User: How can a small helical binder hold a site where greasy side chains lie among lysines and exposed backbone, so that burying it means also satisfying polar groups? The target is the polyhydroxyalkanoic acid system protein from Bradymonadaceae.

Target sequence: MADITIRRAHGMDHAEAKDKVHQIVDDLDYVDTAKWNGDGTKADIKGKGFKGDVAVTDTELVVNINLKLFAKPLKGKIEDQINKRMDSYFA

Starting minibinder, 68 residues: DDIFSAIFRAQEYADILESPEERKKYSKRELRRMLSTAERIVRRAVREGVYTGEIAREMLELLRKFDQ

Predicted starting complex, target first:
Amino acid sequence: MADITIRRAHGMDHAEAKDKVHQIVDDLDYVDTAKWNGDGTKADIKGKGFKGDVAVTDTELVVNINLKLFAKPLKGKIEDQINKRMDSYFA
Amino acid sequence: DDIFSAIFRAQEYADILESPEERKKYSKRELRRMLSTAERIVRRAVREGVYTGEIAREMLELLRKFDQ
């Protein structure tokens, strides 16, 4: 029940995909904290007005974002910005 | 300051204003400034086409509940 859910096939090996997702999280605007799991395949992310998670599997990148009240009207624009960022790293 | 950053800041101020624990960290003048700034951001969001007038009215009504 996330406000934004993005699933994207990455088409690369797991190590490369993991490296790319770390770069994406480091480059996301507005993220205050990212907490990675032990093998670096999942992160809980939090910023002002949102929280979410990012994961990489053998085949996909998965992003889930929940927006707080003031940010909910931005859903489509935020989703577009995340997709543009992913295009930059996975194109 | 882009409008997305501004809206996230308004959310942060609203969170502070809502929390009795957070309010204690600030003077009344600072809290009034946060409230005024959040309201200004909501109005800017309408001008920039990010909020509808209906959404803005609801946000401003919420913020007014924090006025002391």

Advisor: Every structure and binding outcome here comes from computation, not experiment. Each mutant makes replacements in the binder, starting from the best design so far, and they carry forward only if it ranks higher.

User: Is binding lost with D2->F and Y51->V?

Advisor: Yes, predicted binding declines. Both loop residues give up hydrogen bonds, D2 to target Y30 and Y51 to the backbone of target F70. V51 still touches target P73, but F2 finds no steady partner. Neither new side chain can hydrogen-bond, so either could be responsible.

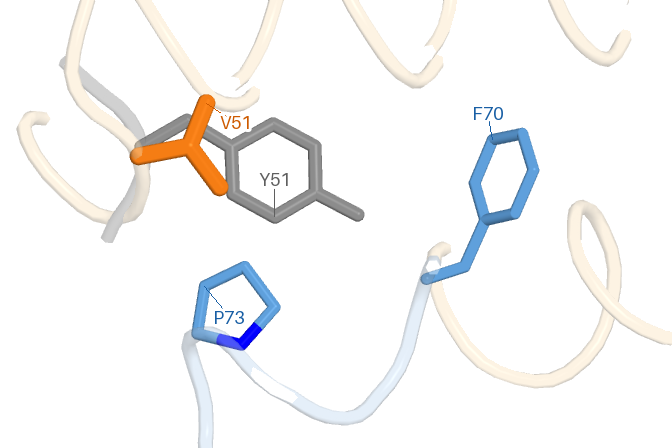
Y51->V beside target F70 and P73, with the old side chain gray, the new one orange and target residues blue. Each close-up shows one of several predicted models, with close polar atoms joined by dashes; the discussion ignores those that don't recur across predictions.

User: Rank E12->V with V50->K against the best design so far: which binds more strongly?

Advisor: The starting design does, in the prediction. On helix 1, V12 still meets target K48 but lacks a complementary charge. In the loop, K50 keeps target L74 and reaches target K77, bringing like charges together. Both replacements may suit these lysines poorly.

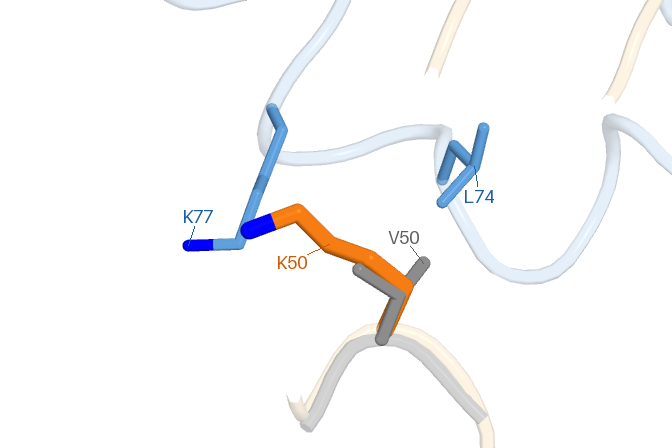
V50->K with target L74 and K77.

User: Is binding preserved, improved or reduced following I7->V, E12->Y and L63->M?

Advisor: Reduced, as modelled. The target partners stay the same: F70 and L74 for position 7, K48 for 12, and F70 for 63 on helix 4. The contacts therefore don't explain the decline.

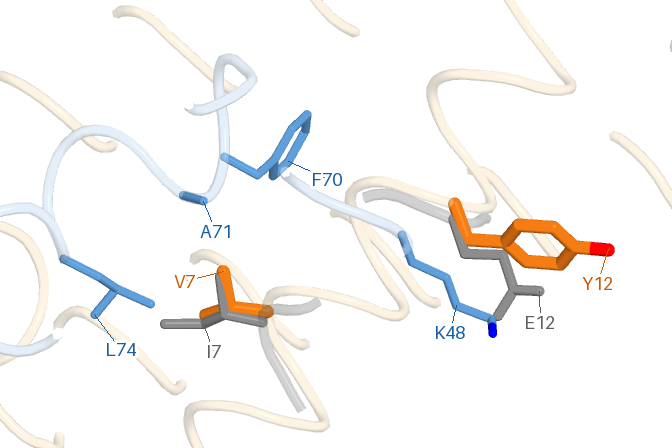
I7->V and E12->Y with target K48, F70, A71 and L74.

User: Would F8->Q, D15->Q and I55->M strengthen the binder's grip?

Advisor: No, the predicted grip is far weaker, and no reliable complex emerges. F8 had spread across target Y30, K48, G49, F50 and A71, D15 had a salt bridge to target K68, and I55 rested on target P73. Losing a broad ring and a charge together plausibly undermines helix 1's hold.

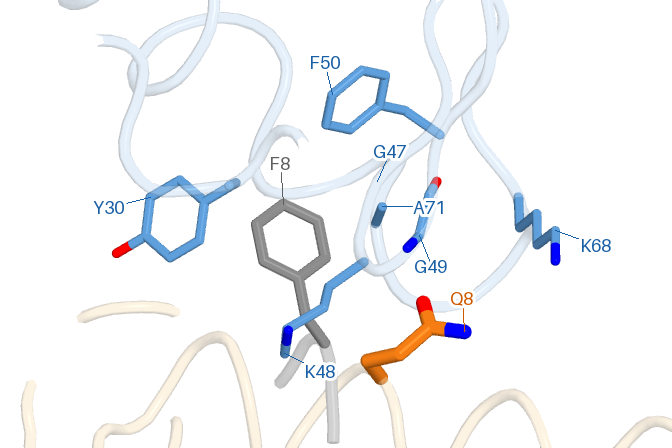
F8->Q among target Y30, K48, G49, F50 and A71.

User: What verdict would you give D1->N, I55->F and M59->I?

Advisor: Favourable; predicted binding goes up, and all three carry forward. On helix 4, F55 now spans target L69 as well as P73, while I59 keeps target L69 and F70. Position 1 has no steady contact either way. The ring's wider reach may outweigh contacts lost by binder V42 and V50, though its effect isn't isolated.

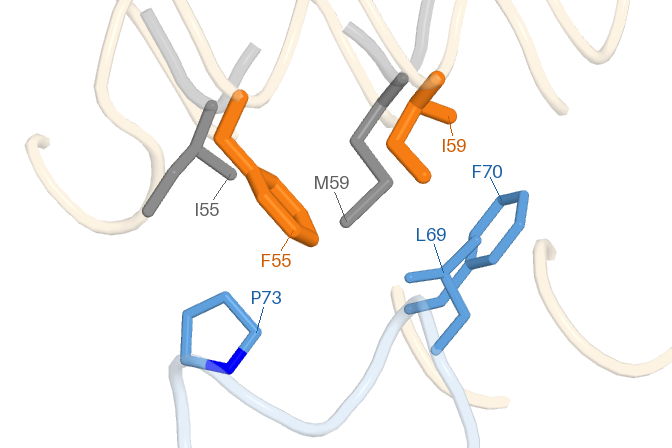
I55->F and M59->I with target L69, F70 and P73.

User: Is the mutant with A10->F and Q11->F worse at binding than the best design so far?

Advisor: Yes, it is predicted to be far worse, with no dependable placement. A10 had lain against target F70, where a ring may not fit. Q11 had hydrogen-bonded to the backbone of target L69 and F70, which phenylalanine's side chain cannot do.

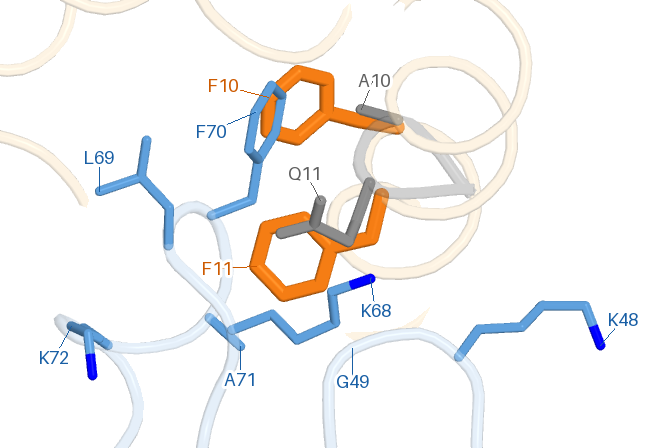
A10->F and Q11->F laid onto the earlier pose, near target K68, L69 and F70.

User: Is binding lost with D15->E and E39->L?

Advisor: No, a gain is predicted, and both replacements stay. E15 keeps the salt bridge to target K68 and now also lies against that lysine, probably thanks to its extra methylene. Binder F8 picks up target L74. Position 39, on helix 3, has no steady target contact before or after, though it could help indirectly.

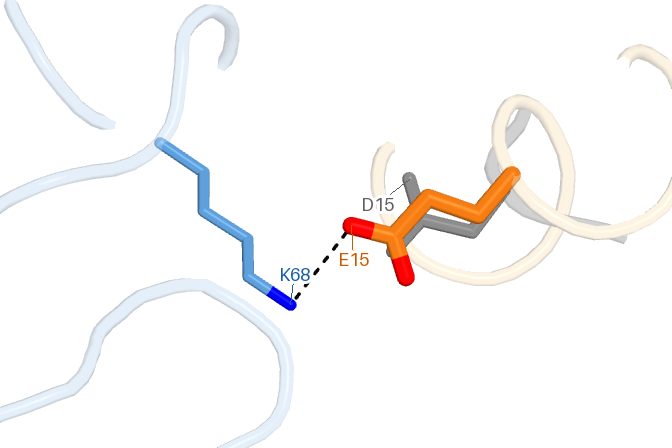
D15->E beside target K68.

User: Which binds more strongly, the mutant with Y51->F and L63->I or the best design so far?

Advisor: The best design so far, by a large computed margin. F51 still meets target P73, but without a hydroxyl it loses the hydrogen bond to target F70's backbone. I63 retains contact with F70, so the hydroxyl is the likelier cause, although isoleucine's different branching could also matter.

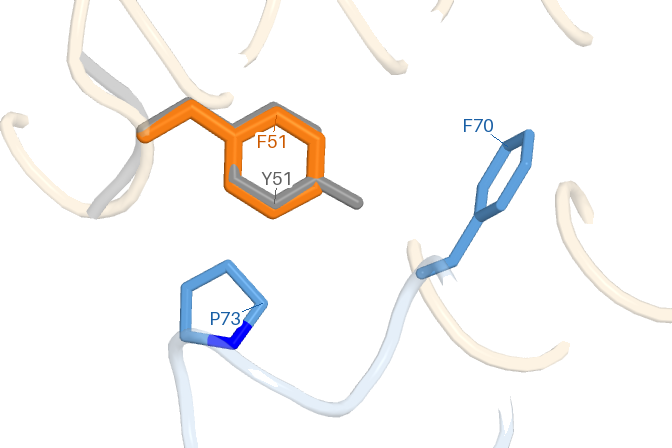
Y51->F with target F70 and P73.

User: Do S5->N and A10->R preserve, improve or reduce binding?

Advisor: They sharply reduce predicted binding, leaving the binder's placement uncertain. S5 had only grazed target Y30, while A10 sat against target F70. As with phenylalanine earlier, arginine may be too bulky for position 10.

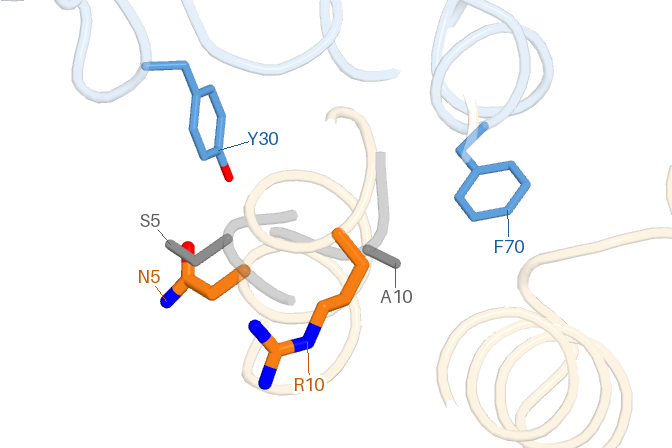
S5->N and A10->R with target Y30 and F70.

User: Would A10->G, Y51->S and I59->F tighten the grip?

Advisor: No, the modelled grip weakens greatly, and no convincing complex forms. All three original residues touched target F70. Glycine removes a methyl and tends to destabilize helices, serine probably cannot reach as tyrosine does, and F59 may crowd the target's ring.

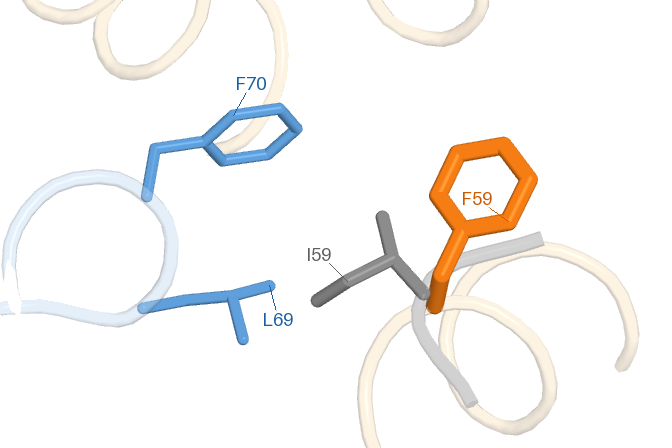
I59->F with target L69 and F70.

User: What is your verdict on E12->D with F55->V?

Advisor: Strongly unfavourable; expected binding goes down. Both side chains shrink: D12 lets go of target K48, and V55 keeps target P73 but loses L69. Binder D2 and F4 also part from target Y30. Keeping charge and greasiness while shortening reach is apparently not enough.

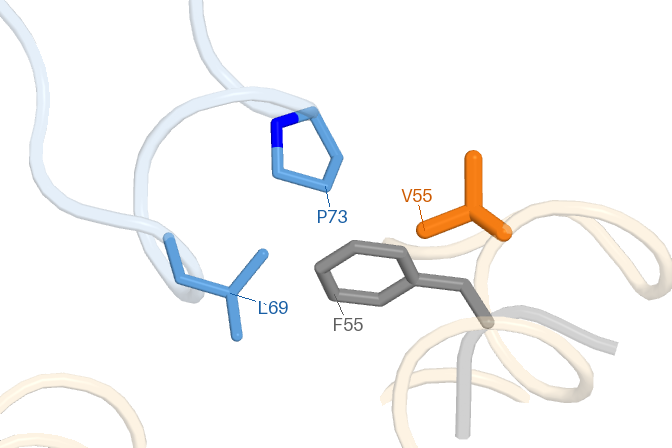
F55->V with target L69 and P73.

User: Is the mutant with V50->K, Y51->Q and F55->L a worse binder?

Advisor: Yes, far worse by prediction, with no trustworthy arrangement to inspect. V50 had only brushed the target, but the rings of Y51 and F55 both covered target P73. Removing them, along with the hydroxyl that bonded to target F70's backbone, probably dismantles this patch.

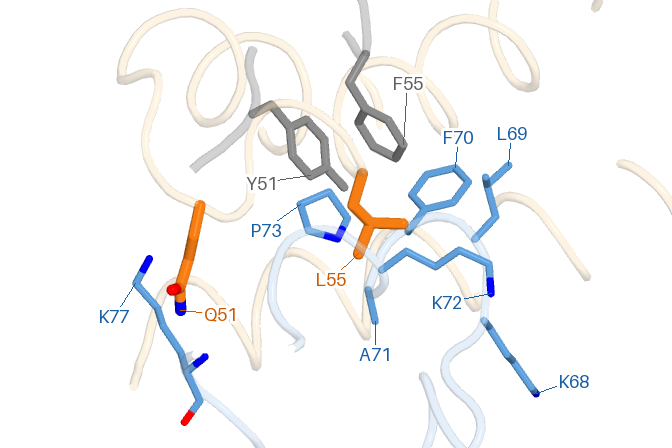
Y51->Q and F55->L laid onto the earlier pose, near target L69, F70 and P73.

User: Is binding lost with F4->Y and E12->D?

Advisor: Yes, computed binding declines. On helix 1, Y4 keeps target Y30, L74 and K77 but loses I78, perhaps because its hydroxyl suits that greasy spot poorly. D12 still touches target K48 this time, so losing that contact cannot explain both aspartate mutants.

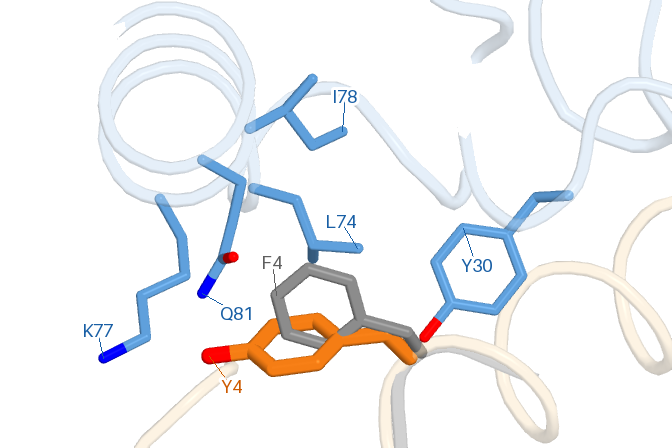
F4->Y with target Y30, L74, K77, I78 and Q81.

User: How does Q11->V with F55->H rank against the best design so far?

Advisor: The best design so far is predicted to bind far more strongly. V11 touches target K48, F70 and A71 but forfeits glutamine's backbone hydrogen bonds. The more polar H55 keeps target L69 and P73 and adds K72, while binder D2 and F4 lose target Y30. The new contacts apparently cannot compensate.

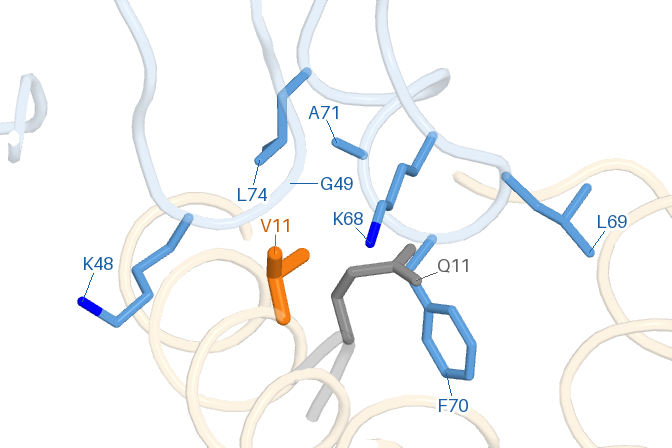
Q11->V among target K48, K68, L69, F70 and A71.

User: Is binding preserved, improved or reduced after F8->L, Q11->E and E12->K?

Advisor: Greatly reduced, as modelled. L8 touches target Y30 and K48 but gives up G49, A71 and L74. K12 leaves target K48, possibly repelled. E11 keeps the backbone hydrogen bonds, though burying its charge may be costly. Those bonds alone don't seem sufficient.

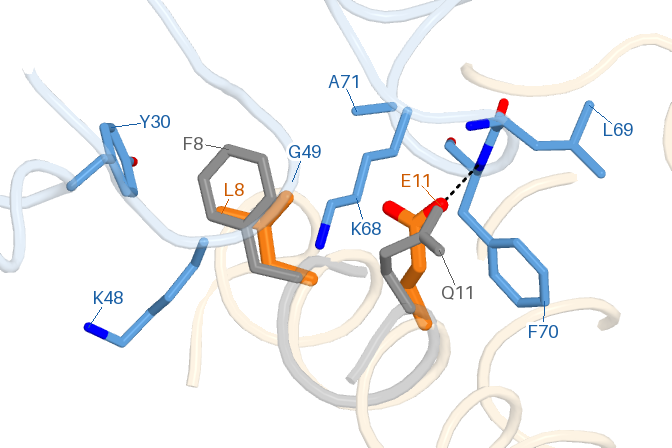
F8->L and Q11->E with target Y30, K48, G49, L69, F70 and A71.

User: Would F4->I and T52->D strengthen the hold on the target?

Advisor: Yes, predicted binding strengthens, and this becomes the best design so far. I4 keeps target Y30 and L74 but releases K77 and I78, while binder F8 gains target F50 and I78. A smaller neighbour may let that ring settle further in. Loop position 52 has no steady target contact either way, but could contribute indirectly.

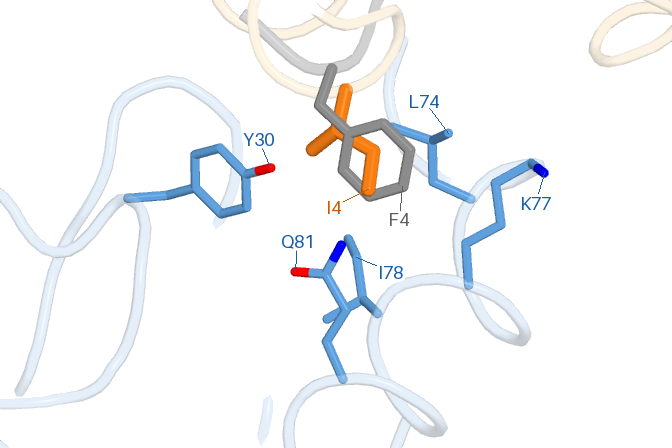
F4->I with target Y30, L74, K77, I78 and Q81.

User: How would you judge E12->Q, F55->H and L63->F?

Advisor: Unfavourable; computed binding goes down. Q12 still meets target K48, F63 meets target F70, and H55 keeps target L69 and P73, even adding a hydrogen bond to L69's backbone. The contacts don't account for the drop; lost charge at 12 or added polarity at 55 might.

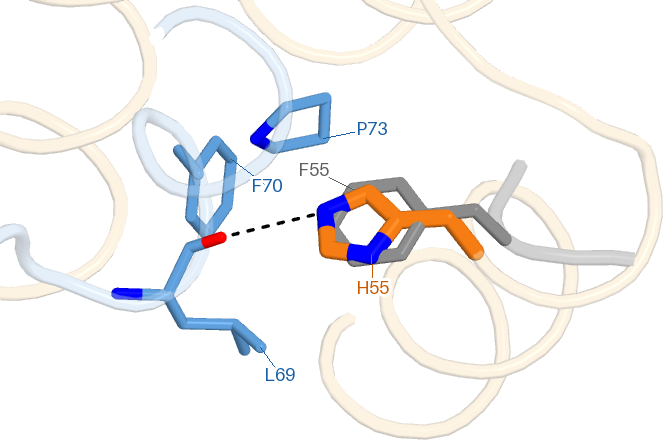
F55->H with target L69, F70 and P73.

User: Does the mutant with D2->T, E12->I and I59->L bind worse?

Advisor: Yes, worse in the prediction. T2 only skims target Y30, without the hydrogen bond. I12 stays by target K48 but offers no charge, and L59 keeps target L69 and F70. Binder F8 also loses target F50, so the cost may be shared.

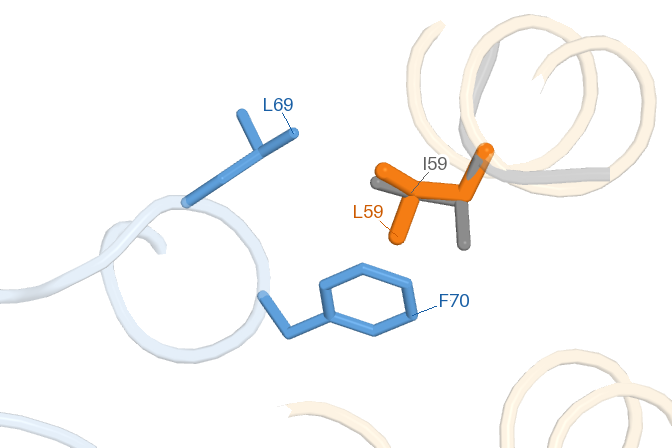
I59->L with target L69 and F70.

User: Is binding lost with S5->V, I59->R and L63->R?

Advisor: Yes, predicted binding falls steeply. R59 keeps target F70 but loses L69, R63 has no lasting contact, and V5 merely grazes target D29. Charged arginines are probably poor replacements for the greasy wall that helix 4 offers the target.

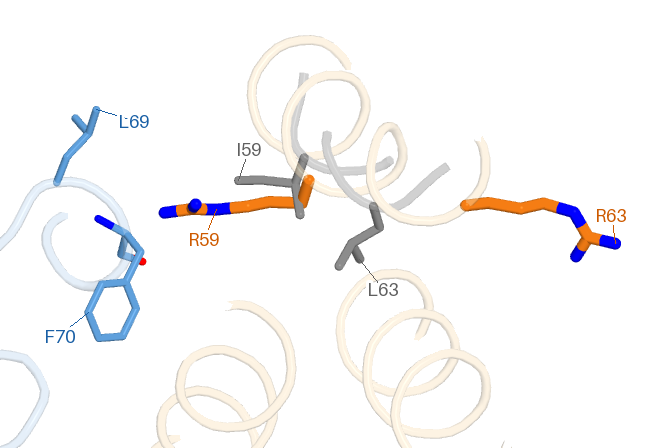
I59->R and L63->R by target L69 and F70, with the old binder laid onto the new pose.

User: Which design is best overall?

Advisor: The one carrying D1->N, F4->I, D15->E, E39->L, T52->D, I55->F and M59->I. It ranks far above the start in predicted binding, and its interface is modelled with confidence.

Final sequence: NDIISAIFRAQEYAEILESPEERKKYSKRELRRMLSTALRIVRRAVREGVYDGEFAREILELLRKFDQ

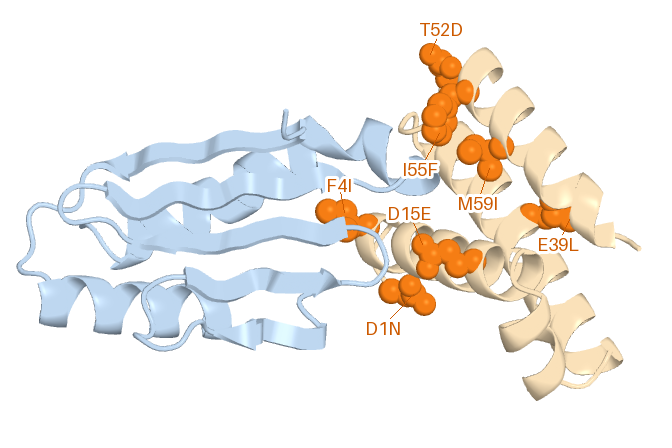
The final complex, with the target pale blue, the binder pale orange and side chains that differ from the start as orange spheres.

User: What does this target want from a binder?

Advisor: The predictions favour a hydrophobic cradle around target F70, built from binder I7, I59 and L63 with small alanines at 10 and 14. They favour phenylalanine at 55, across target L69 and P73, and at 8, among target Y30, F50 and I78, with a smaller greasy neighbour at 4.

Polar groups complete the fit. Binder Q11 and Y51 hydrogen-bond to the target backbone around F70, binder D2 bonds to target Y30, and glutamates at 12 and 15 face target K48 and K68.

Because replacements come in groups, each preference is an inference. The predictions argue against bulk at 10, arginine at 59 and 63, giving up phenylalanine at 8 or 55, shortening or neutralizing E12, and removing the hydrogen-bonding groups at 11 and 51.